# Designing a nanobody against a gamma-glutamylcyclotransferase family protein

The target is a gamma-glutamylcyclotransferase family protein from a Vulcanimicrobiota bacterium.

Target sequence: MADAASWAHERDPERALLFIYGSLMRGFELYHYMMGATFIGQGRVQGTLVSLGRYPGLIAGAGDVHGELYQLEDPAQLEALDDLEEYDPERPEQSEYTRTEREIRLDDGRTCSAWVYIYNSDTKDCPVIVSGDWHRRGSIPSAP

Starting nanobody: EVQLVESGGGLVQAGGSLRLSCVASGITVSFYFAAWYRQPPGNERDWVATIFGDKTFYADSVKGRFTVSRDNAKNTLYLQMNSLEPEDTATYYCWDFKRKIWGQGTLVTVSS

The predicted pose of the binder on its target:
Amino acid sequence: MADAASWAHERDPERALLFIYGSLMRGFELYHYMMGATFIGQGRVQGTLVSLGRYPGLIAGAGDVHGELYQLEDPAQLEALDDLEEYDPERPEQSEYTRTEREIRLDDGRTCSAWVYIYNSDTKDCPVIVSGDWHRRGSIPSAP
Amino acid sequence: EVQLVESGGGLVQAGGSLRLSCVASGITVSFYFAAWYRQPPGNERDWVATIFGDKTFYADSVKGRFTVSRDNAKNTLYLQMNSLEPEDTATYYCWDFKRKIWGQGTLVTVSS
């Protein structure tokens, strides 16, 4: 089996690896943005998952956030996703989400570096999804 | 200024066919990564079909009846709709993922 370095996407920018944890996942309303991408596996990234209402945000934290890893086969898909997430690489501090490389631990034990959209605004009043799993967001207490 | 313009909608009997077109004005849009959506009366906008490069993808409700395509010479996105059902009644919108723009919509009404 190839290790994480042997299949790292940074050597082929046309085939980026992307980890998603929210509304882009299969079964959610934005999954149609992922058409044409190759599913690699389920896994997790370190952080805290918060609810923004209709969609989640990933912020810094020590927990596990569950999601799906994809290989994007065409750079046009990443460009479209950047626009959807309101990420501007020229102005990351003004972006709704920032696209950042993070270590992903796949359920099969593999690890790799992949792009992840990190929420880039105040979350003081956002409910924490303690499971780290957007599929289980329906059990979240209302924020005060 | 770039605008997408849908056309080809209208009133059609169940079992009939229509072909929708979408073009851009102002600049050339290739529709390399593009989609059709629809909004039934009183409902939210639903995804219908996507074309991405040389591949196409369809919502389950339209698979086998609808075909999305592109004419590179005319820079036009099409949606061929066959075997239309009353449930297909909606305003149809095209979307270009690169430019993140919607069209004005074209109404399709399917009567029983």
């Amino acid at each position: 089996m190839a290790d994480a370095a042997s299949w790292a996407h940074e050597r082929d920018p046309e085939r980026a690896l992307l980890f998603i944890y929210g509304s882009l996942m299969r079964g959610f309303e934005l999954y149609h943005y992922m058409m044409g991408a190759t599913f690699i596996g389920q896994g997790r990234v370190q952080g805290t998952l918060v609810s923004l209402g209709r969609y989640p945000g990933l912020i810094a934290g020590a927990g596990d956030v569950h999601g799906e890893l994809y290989q994007l086969e065409d750079p046009a898909q990443l460009e479209a996703l950047d626009d959807l997430e309101e990420y501007d690489p020229e102005r990351p501090e003004q972006s709704e989400y920032t696209r950042t490389e993070r270590e992903i631990r796949l359920d099969d034990g593999r690890t790799c570096s992949a792009w992840v959209y990190i929420y880039n605004s105040d979350t003081k009043d956002c409910p924490v999804i303690v499971s780290g799993d957007w599929h289980r967001r329906g059990s979240i207490p209302s924020a005060p | 200024e770039v605008q997408l313009v849908e056309s080809g909608g209208g009133l059609v009997q169940a079992g009939g066919s229509l072909r929708l077109s979408c073009v851009a004005s102002g600049i050339t849009v290739s529709f390399y990564f593009a989609a059709w959506y629809r909004q039934p009366p009183g409902n939210e906008r639903d995804w219908v079909a996507t074309i991405f490069g040389d591949k196409t993808f369809y919502a389950d409700s339209v698979k086998g009846r609808f075909t999305v395509s592109r004419d590179n010479a005319k820079n036009t996105l099409y949606l061929q709709m066959n075997s239309l059902e009353p449930e297909d009644t909606a305003t149809y919108y095209c979307w270009d993922f690169k430019r993140k723009i919607w069209g004005q919509g074209t109404l399709v009404t399917v009567s029983s």

The site on the target includes helix residues H32, Y33, A76, Q77, A80 and D83 and loop residues M35, G36 and D74. Numbering runs sequentially along each chain and follows no antibody scheme.

All structures and outcomes here are computed predictions, not measurements. Each variant is compared with its parent, the best design so far.

## 1. Y32S/F33L/K100Y

Problem: What does Y32S/F33L/K100Y do across CDR1 and CDR3?

Solution: It makes a far poorer predicted binder. In the parent, Y32 hydrogen-bonds to target D74, F33 rests on target Q77 and A80, and K100 hydrogen-bonds to target D83's backbone. The variant cannot be placed reliably, and no single mutation can be blamed.

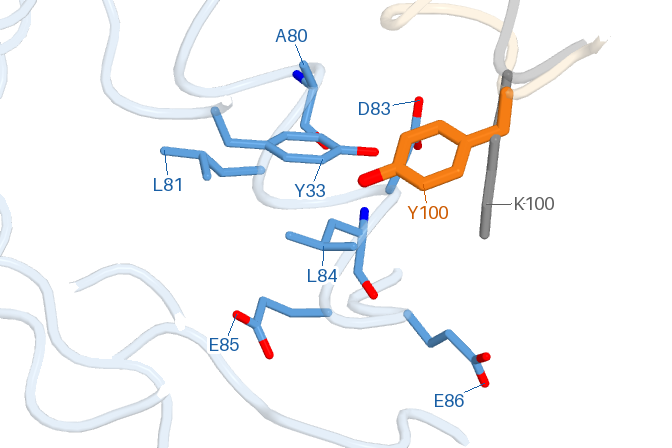
K100Y is overlaid on the parent's pose near target Y33, A80 and D83, with the old side chain gray, the new orange and target residues blue. The close-ups each come from a single predicted structure, whose polar contacts are dashed; the text follows the consensus of the predictions, so the two can differ.

## 2. V29F

Problem: Does V29F, a larger side chain in CDR1, matter?

Solution: Computed binding goes up, and V29F is carried forward. Neither residue touches the target steadily, so contacts do not explain the gain.

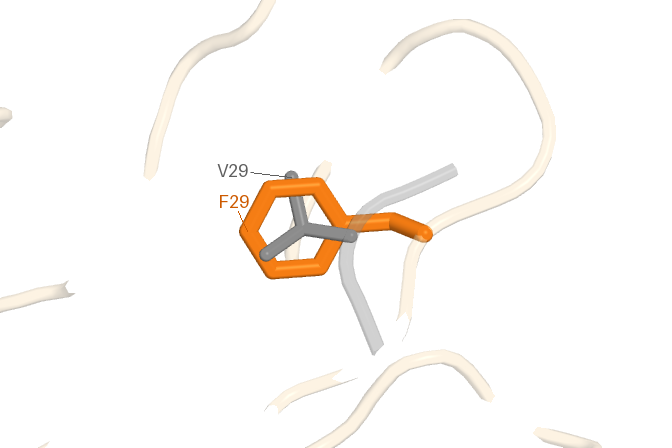
V29F is shown with the old binder overlaid on the new pose and no target residue nearby.

## 3. F52V/F57K/K100D

Problem: How does F52V/F57K/K100D fare in CDR2 and CDR3?

Solution: It scores far below the parent. Binder F52 lies against target D74, A76 and Q77, F57 covers target M35 and G36, and K100 forms a salt bridge with target D83. Losing the rings, or placing an acid near D83, may explain why the variant has no dependable pose.

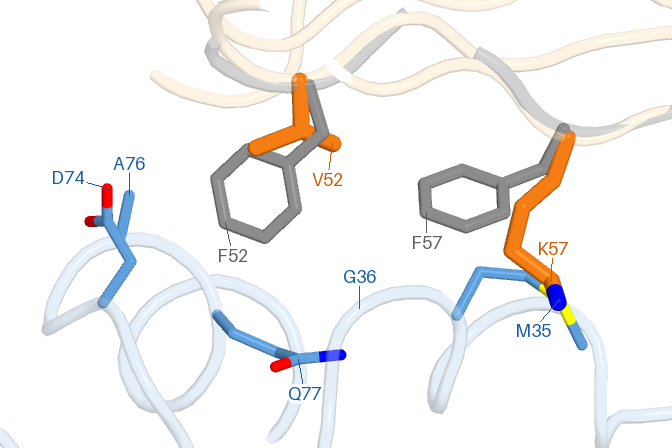
F57K and F52V are overlaid on the parent's pose near target M35, G36, D74 and Q77.

## 4. F52K/F57A/F97Y

Problem: What follows from replacing three phenylalanines through F52K/F57A/F97Y?

Solution: The calculation strongly disfavors it. Both CDR2 rings disappear, while CDR3's F97, which sits against target Y33 and A80, gains a hydroxyl. No convincing complex emerges, and the effects cannot be separated.

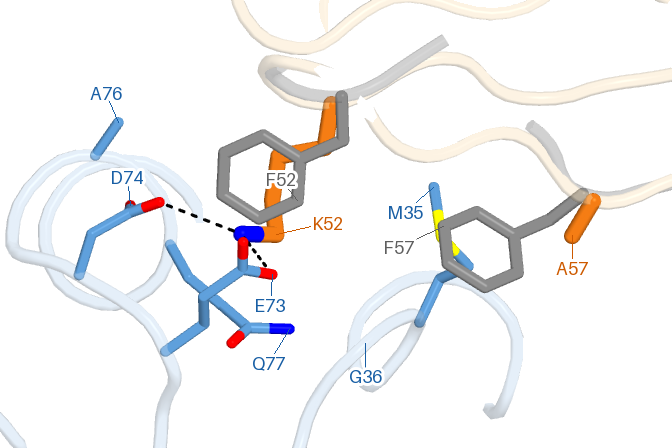
F52K and F57A appear with target M35, G36, D74 and Q77.

## 5. F52L

Problem: How does F52L alone affect the design?

Solution: It gives a better predicted binder and joins the parent. Leucine keeps contact with target D74 and Q77 but leaves A76, while binder F33 regains contact with target Q77. A smaller hydrophobic group may let the neighboring loops settle better.

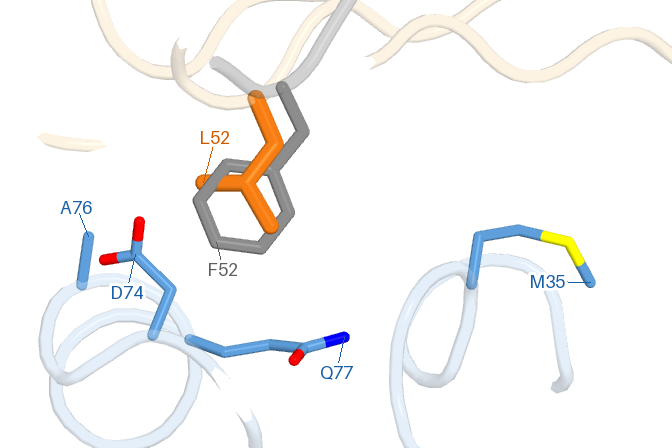
F52L appears with target M35, D74, A76 and Q77.

## 6. Y32N

Problem: What happens when Y32N puts a small amide in CDR1?

Solution: Computed binding drops sharply. Tyrosine hydrogen-bonds to target D74 and packs against D74 and A76, whereas asparagine only grazes A76, probably for lack of reach.

Elsewhere, binder framework residue Y37 loses its hydrogen bond and packing with target H32, binder F97 trades target A80 for H32, and binder K98 gains a salt bridge with target D83. This suggests that the interface shifts.

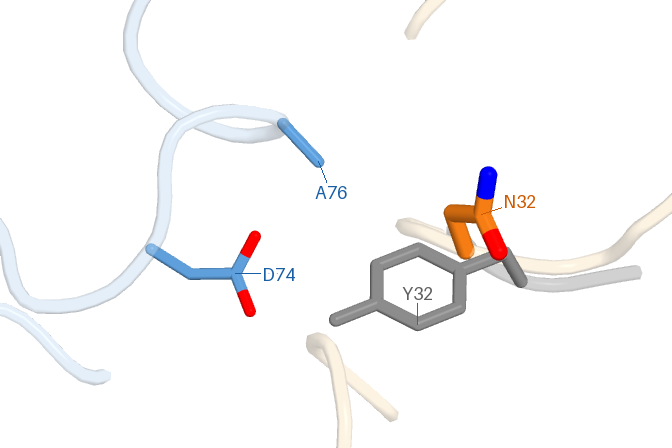
Y32N appears beside target D74 and A76.

## 7. L52R

Problem: What does a positive charge from L52R do?

Solution: The variant scores about level with the parent, so leucine stays. Arginine keeps the packing on target D74 and Q77, adding a salt bridge to D74 and a hydrogen bond to target M35's backbone. However, binder F33 loses target Q77. That loss and the cost of desolvating a charge may offset the new bonds.

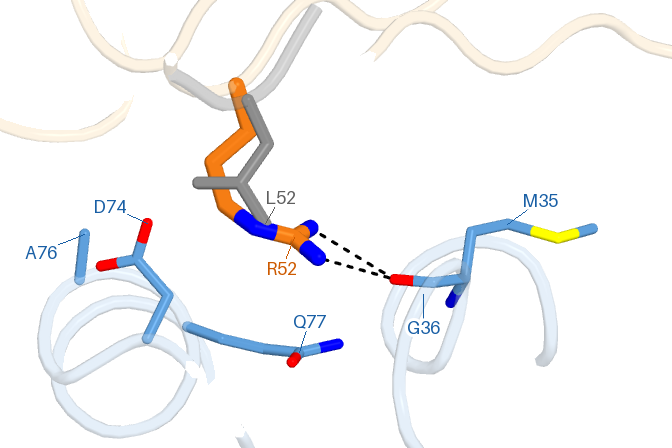
L52R appears with target M35, D74 and Q77.

## 8. F33M

Problem: How does F33M, a flexible chain replacing a ring, compare?

Solution: It is disfavored by the calculation. Both residues touch target A76, Q77 and A80, so contacts alone give no reason. A rigid ring may cover this helix face better.

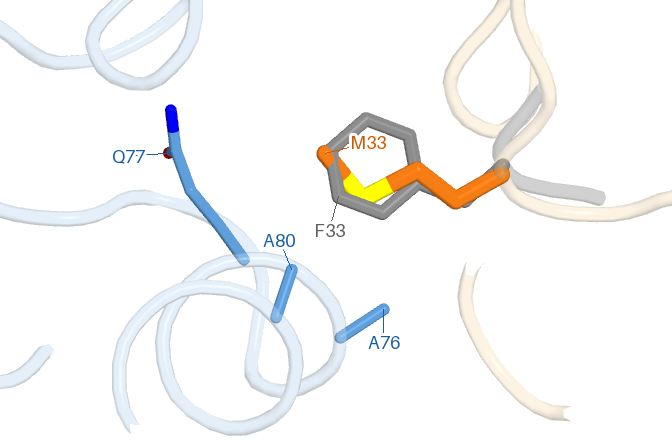
F33M appears against target A76, Q77 and A80.

## 9. K100R

Problem: What comes of K100R, which preserves the charge?

Solution: Computed binding goes down. Lysine and arginine both lie against target D83, leaving the difference unexplained.

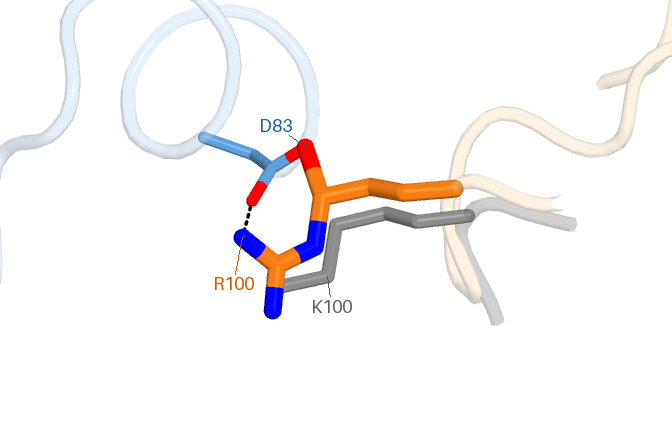
K100R appears beside target D83.

## 10. F33Y/K55G/F57Y

Problem: How does F33Y/K55G/F57Y, adding two hydroxyls and a glycine, fare?

Solution: It scores above the parent, and all three mutations are kept. Binder Y33 retains target A76 and A80 but loses Q77, while Y57 covers target M35 and G36 as phenylalanine does. Binder position 55 makes no lasting contact either way. This variant alone cannot assign the credit.

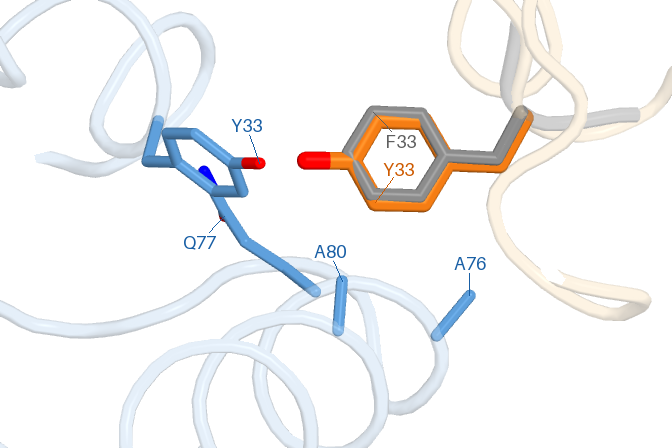
F33Y appears with target Y33, A76, Q77 and A80.

## 11. S30D

Problem: What does S30D, an added acid in CDR1, do?

Solution: Computed binding is essentially unchanged, and serine stays. Neither residue holds a contact with the target.

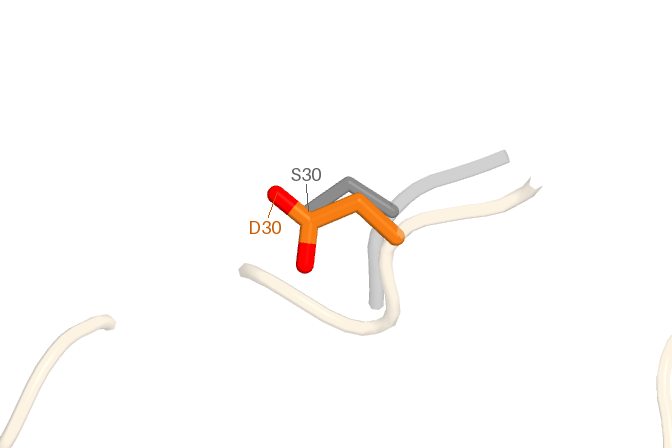
S30D is shown with no target residue in range.

## 12. R99A

Problem: Does removing a CDR3 charge with R99A matter?

Solution: The calculation has no clear preference, so arginine remains. Despite lying next to binder K100, neither side chain engages the target consistently.

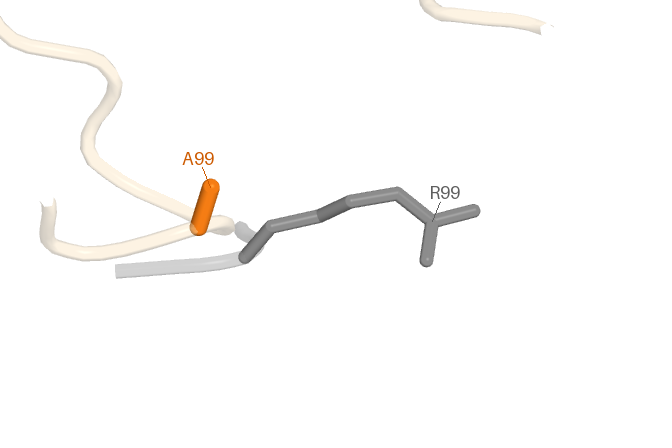
R99A is shown with no target residue close enough to draw.

## 13. Y33A/Y57K/F97L

Problem: What happens when Y33A/Y57K/F97L alters every CDR?

Solution: The result is a much poorer predicted binder. It removes the rings covering target A76 and A80, M35 and G36, and Y33. No reliable pose remains, plausibly because so much packing disappears together.

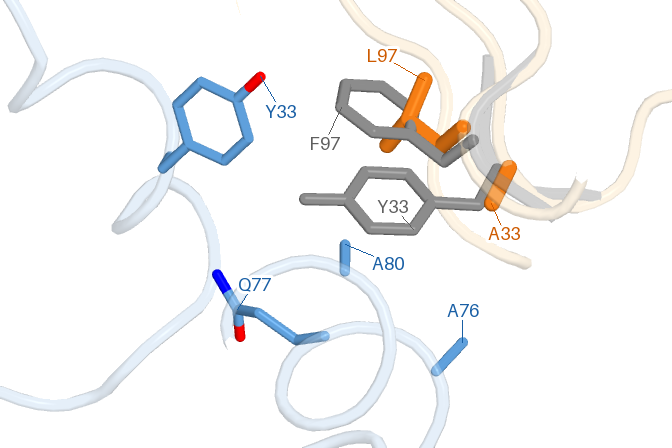
F97L and Y33A are overlaid on the parent's pose near target Y33, A76 and A80.

## 14. Y57I/F97N/K100P

Problem: How does Y57I/F97N/K100P compare with the parent?

Solution: It scores far lower. The rings on target M35, G36, Y33 and A80 go, as does the lysine paired with target D83. Proline may also distort CDR3, but the variant's placement is too uncertain to tell.

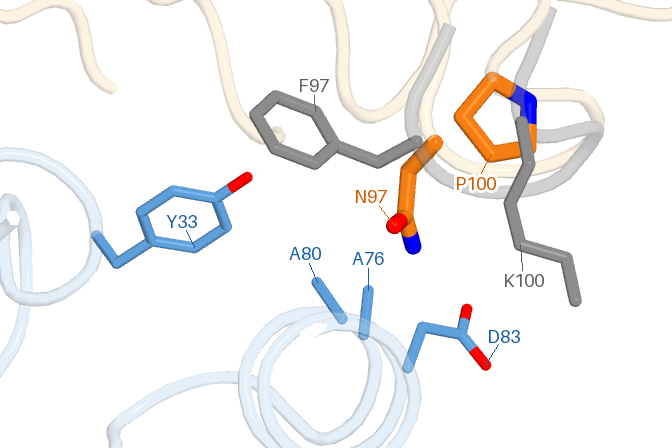
F97N and K100P are overlaid on the parent's pose near target Y33, A80 and D83.

## 15. L52G/Y57F/F97Y

Problem: What is the effect of L52G/Y57F/F97Y?

Solution: Computed binding falls steeply, with no trustworthy pose. Glycine removes the side chain touching target D74 and Q77, and F97Y adds a hydroxyl to the ring facing target Y33 and A80. Since earlier parents carry F57, those two are likelier causes, though neither is isolated.

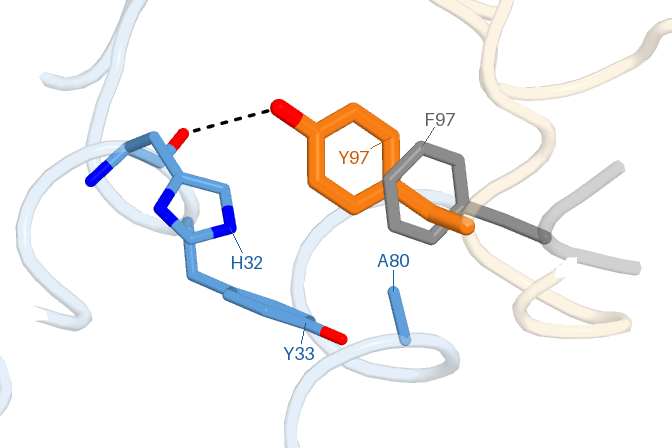
F97Y appears with target H32, Y33 and A80.

## 16. Y33F

Problem: What does the single reversion Y33F do?

Solution: It is strongly disfavored by the calculation. Both rings rest on target A76 and A80, so contacts do not account for the drop. The hydroxyl appears to matter alongside binder G55 and Y57, although earlier parents manage without it.

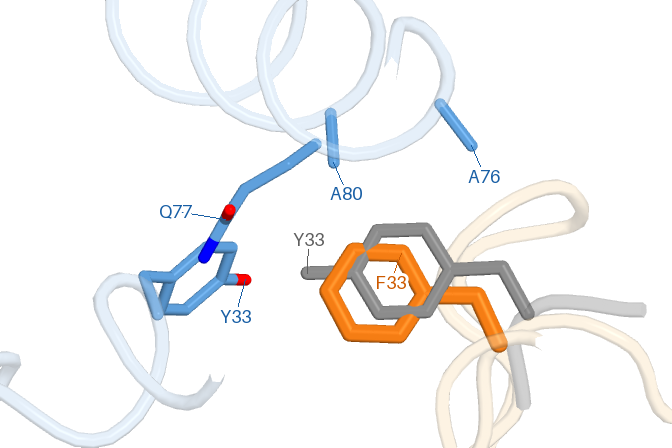
Y33F appears with target Y33, A76, Q77 and A80.

## 17. Y33K

Problem: How does Y33K, a charged chain replacing the ring, fare?

Solution: It scores far below the parent, which is retained. Tyrosine covers target A76 and A80, whereas the lysine variant finds no settled placement. A flexible, charged group probably suits these nonpolar alanines poorly.

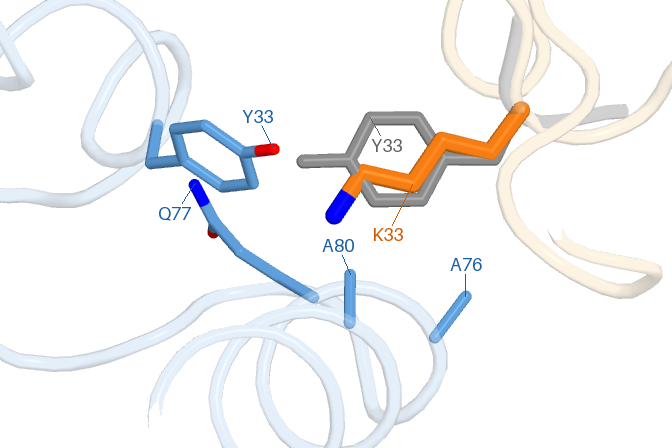
Y33K is overlaid on the parent's pose near target Y33, A76, Q77 and A80.

## What the target wants

The best design is variant 10, which carries V29F/F33Y/F52L/K55G/F57Y. It is a far better predicted binder than the start, with a confidently modelled interface.

Final sequence: EVQLVESGGGLVQAGGSLRLSCVASGITFSFYYAAWYRQPPGNERDWVATILGDGTYYADSVKGRFTVSRDNAKNTLYLQMNSLEPEDTATYYCWDFKRKIWGQGTLVTVSS

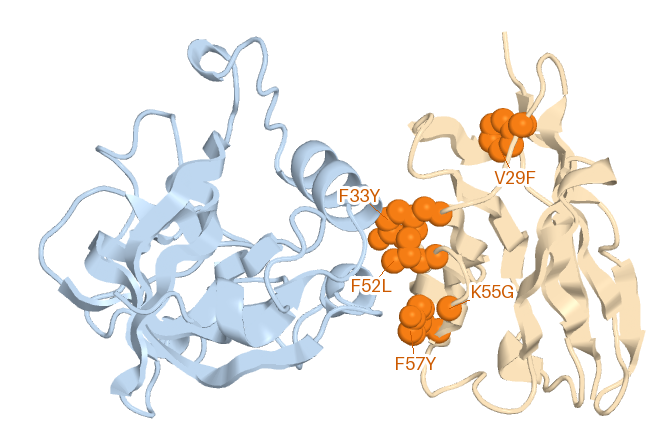
The final complex shows the target in pale blue and the binder in pale orange, with side chains that differ from the start as orange spheres.

In the binder's CDR1, the predictions favor tyrosine at 32, reaching target D74, and tyrosine at 33, covering target A76 and A80. F29 is also favored, without steady contact. In CDR2, they favor leucine over phenylalanine at 52, against target D74 and Q77, with arginine about equal to leucine.

The favored designs keep an aromatic ring at binder 57 over target M35 and G36, and phenylalanine at 97 against target Y33 and A80, though neither position is tested alone. At binder 100, lysine is preferred to arginine beside target D83. The unmutated framework also takes part: Y37 hydrogen-bonds to target H32, W47 lies on target H32 and M35, and E44 forms a salt bridge with target R54.

The predictions disfavor shrinking binder Y32, replacing the ring at binder 33, and removing several interface rings together. Charge changes at binder 30 and 99 bring no computed benefit.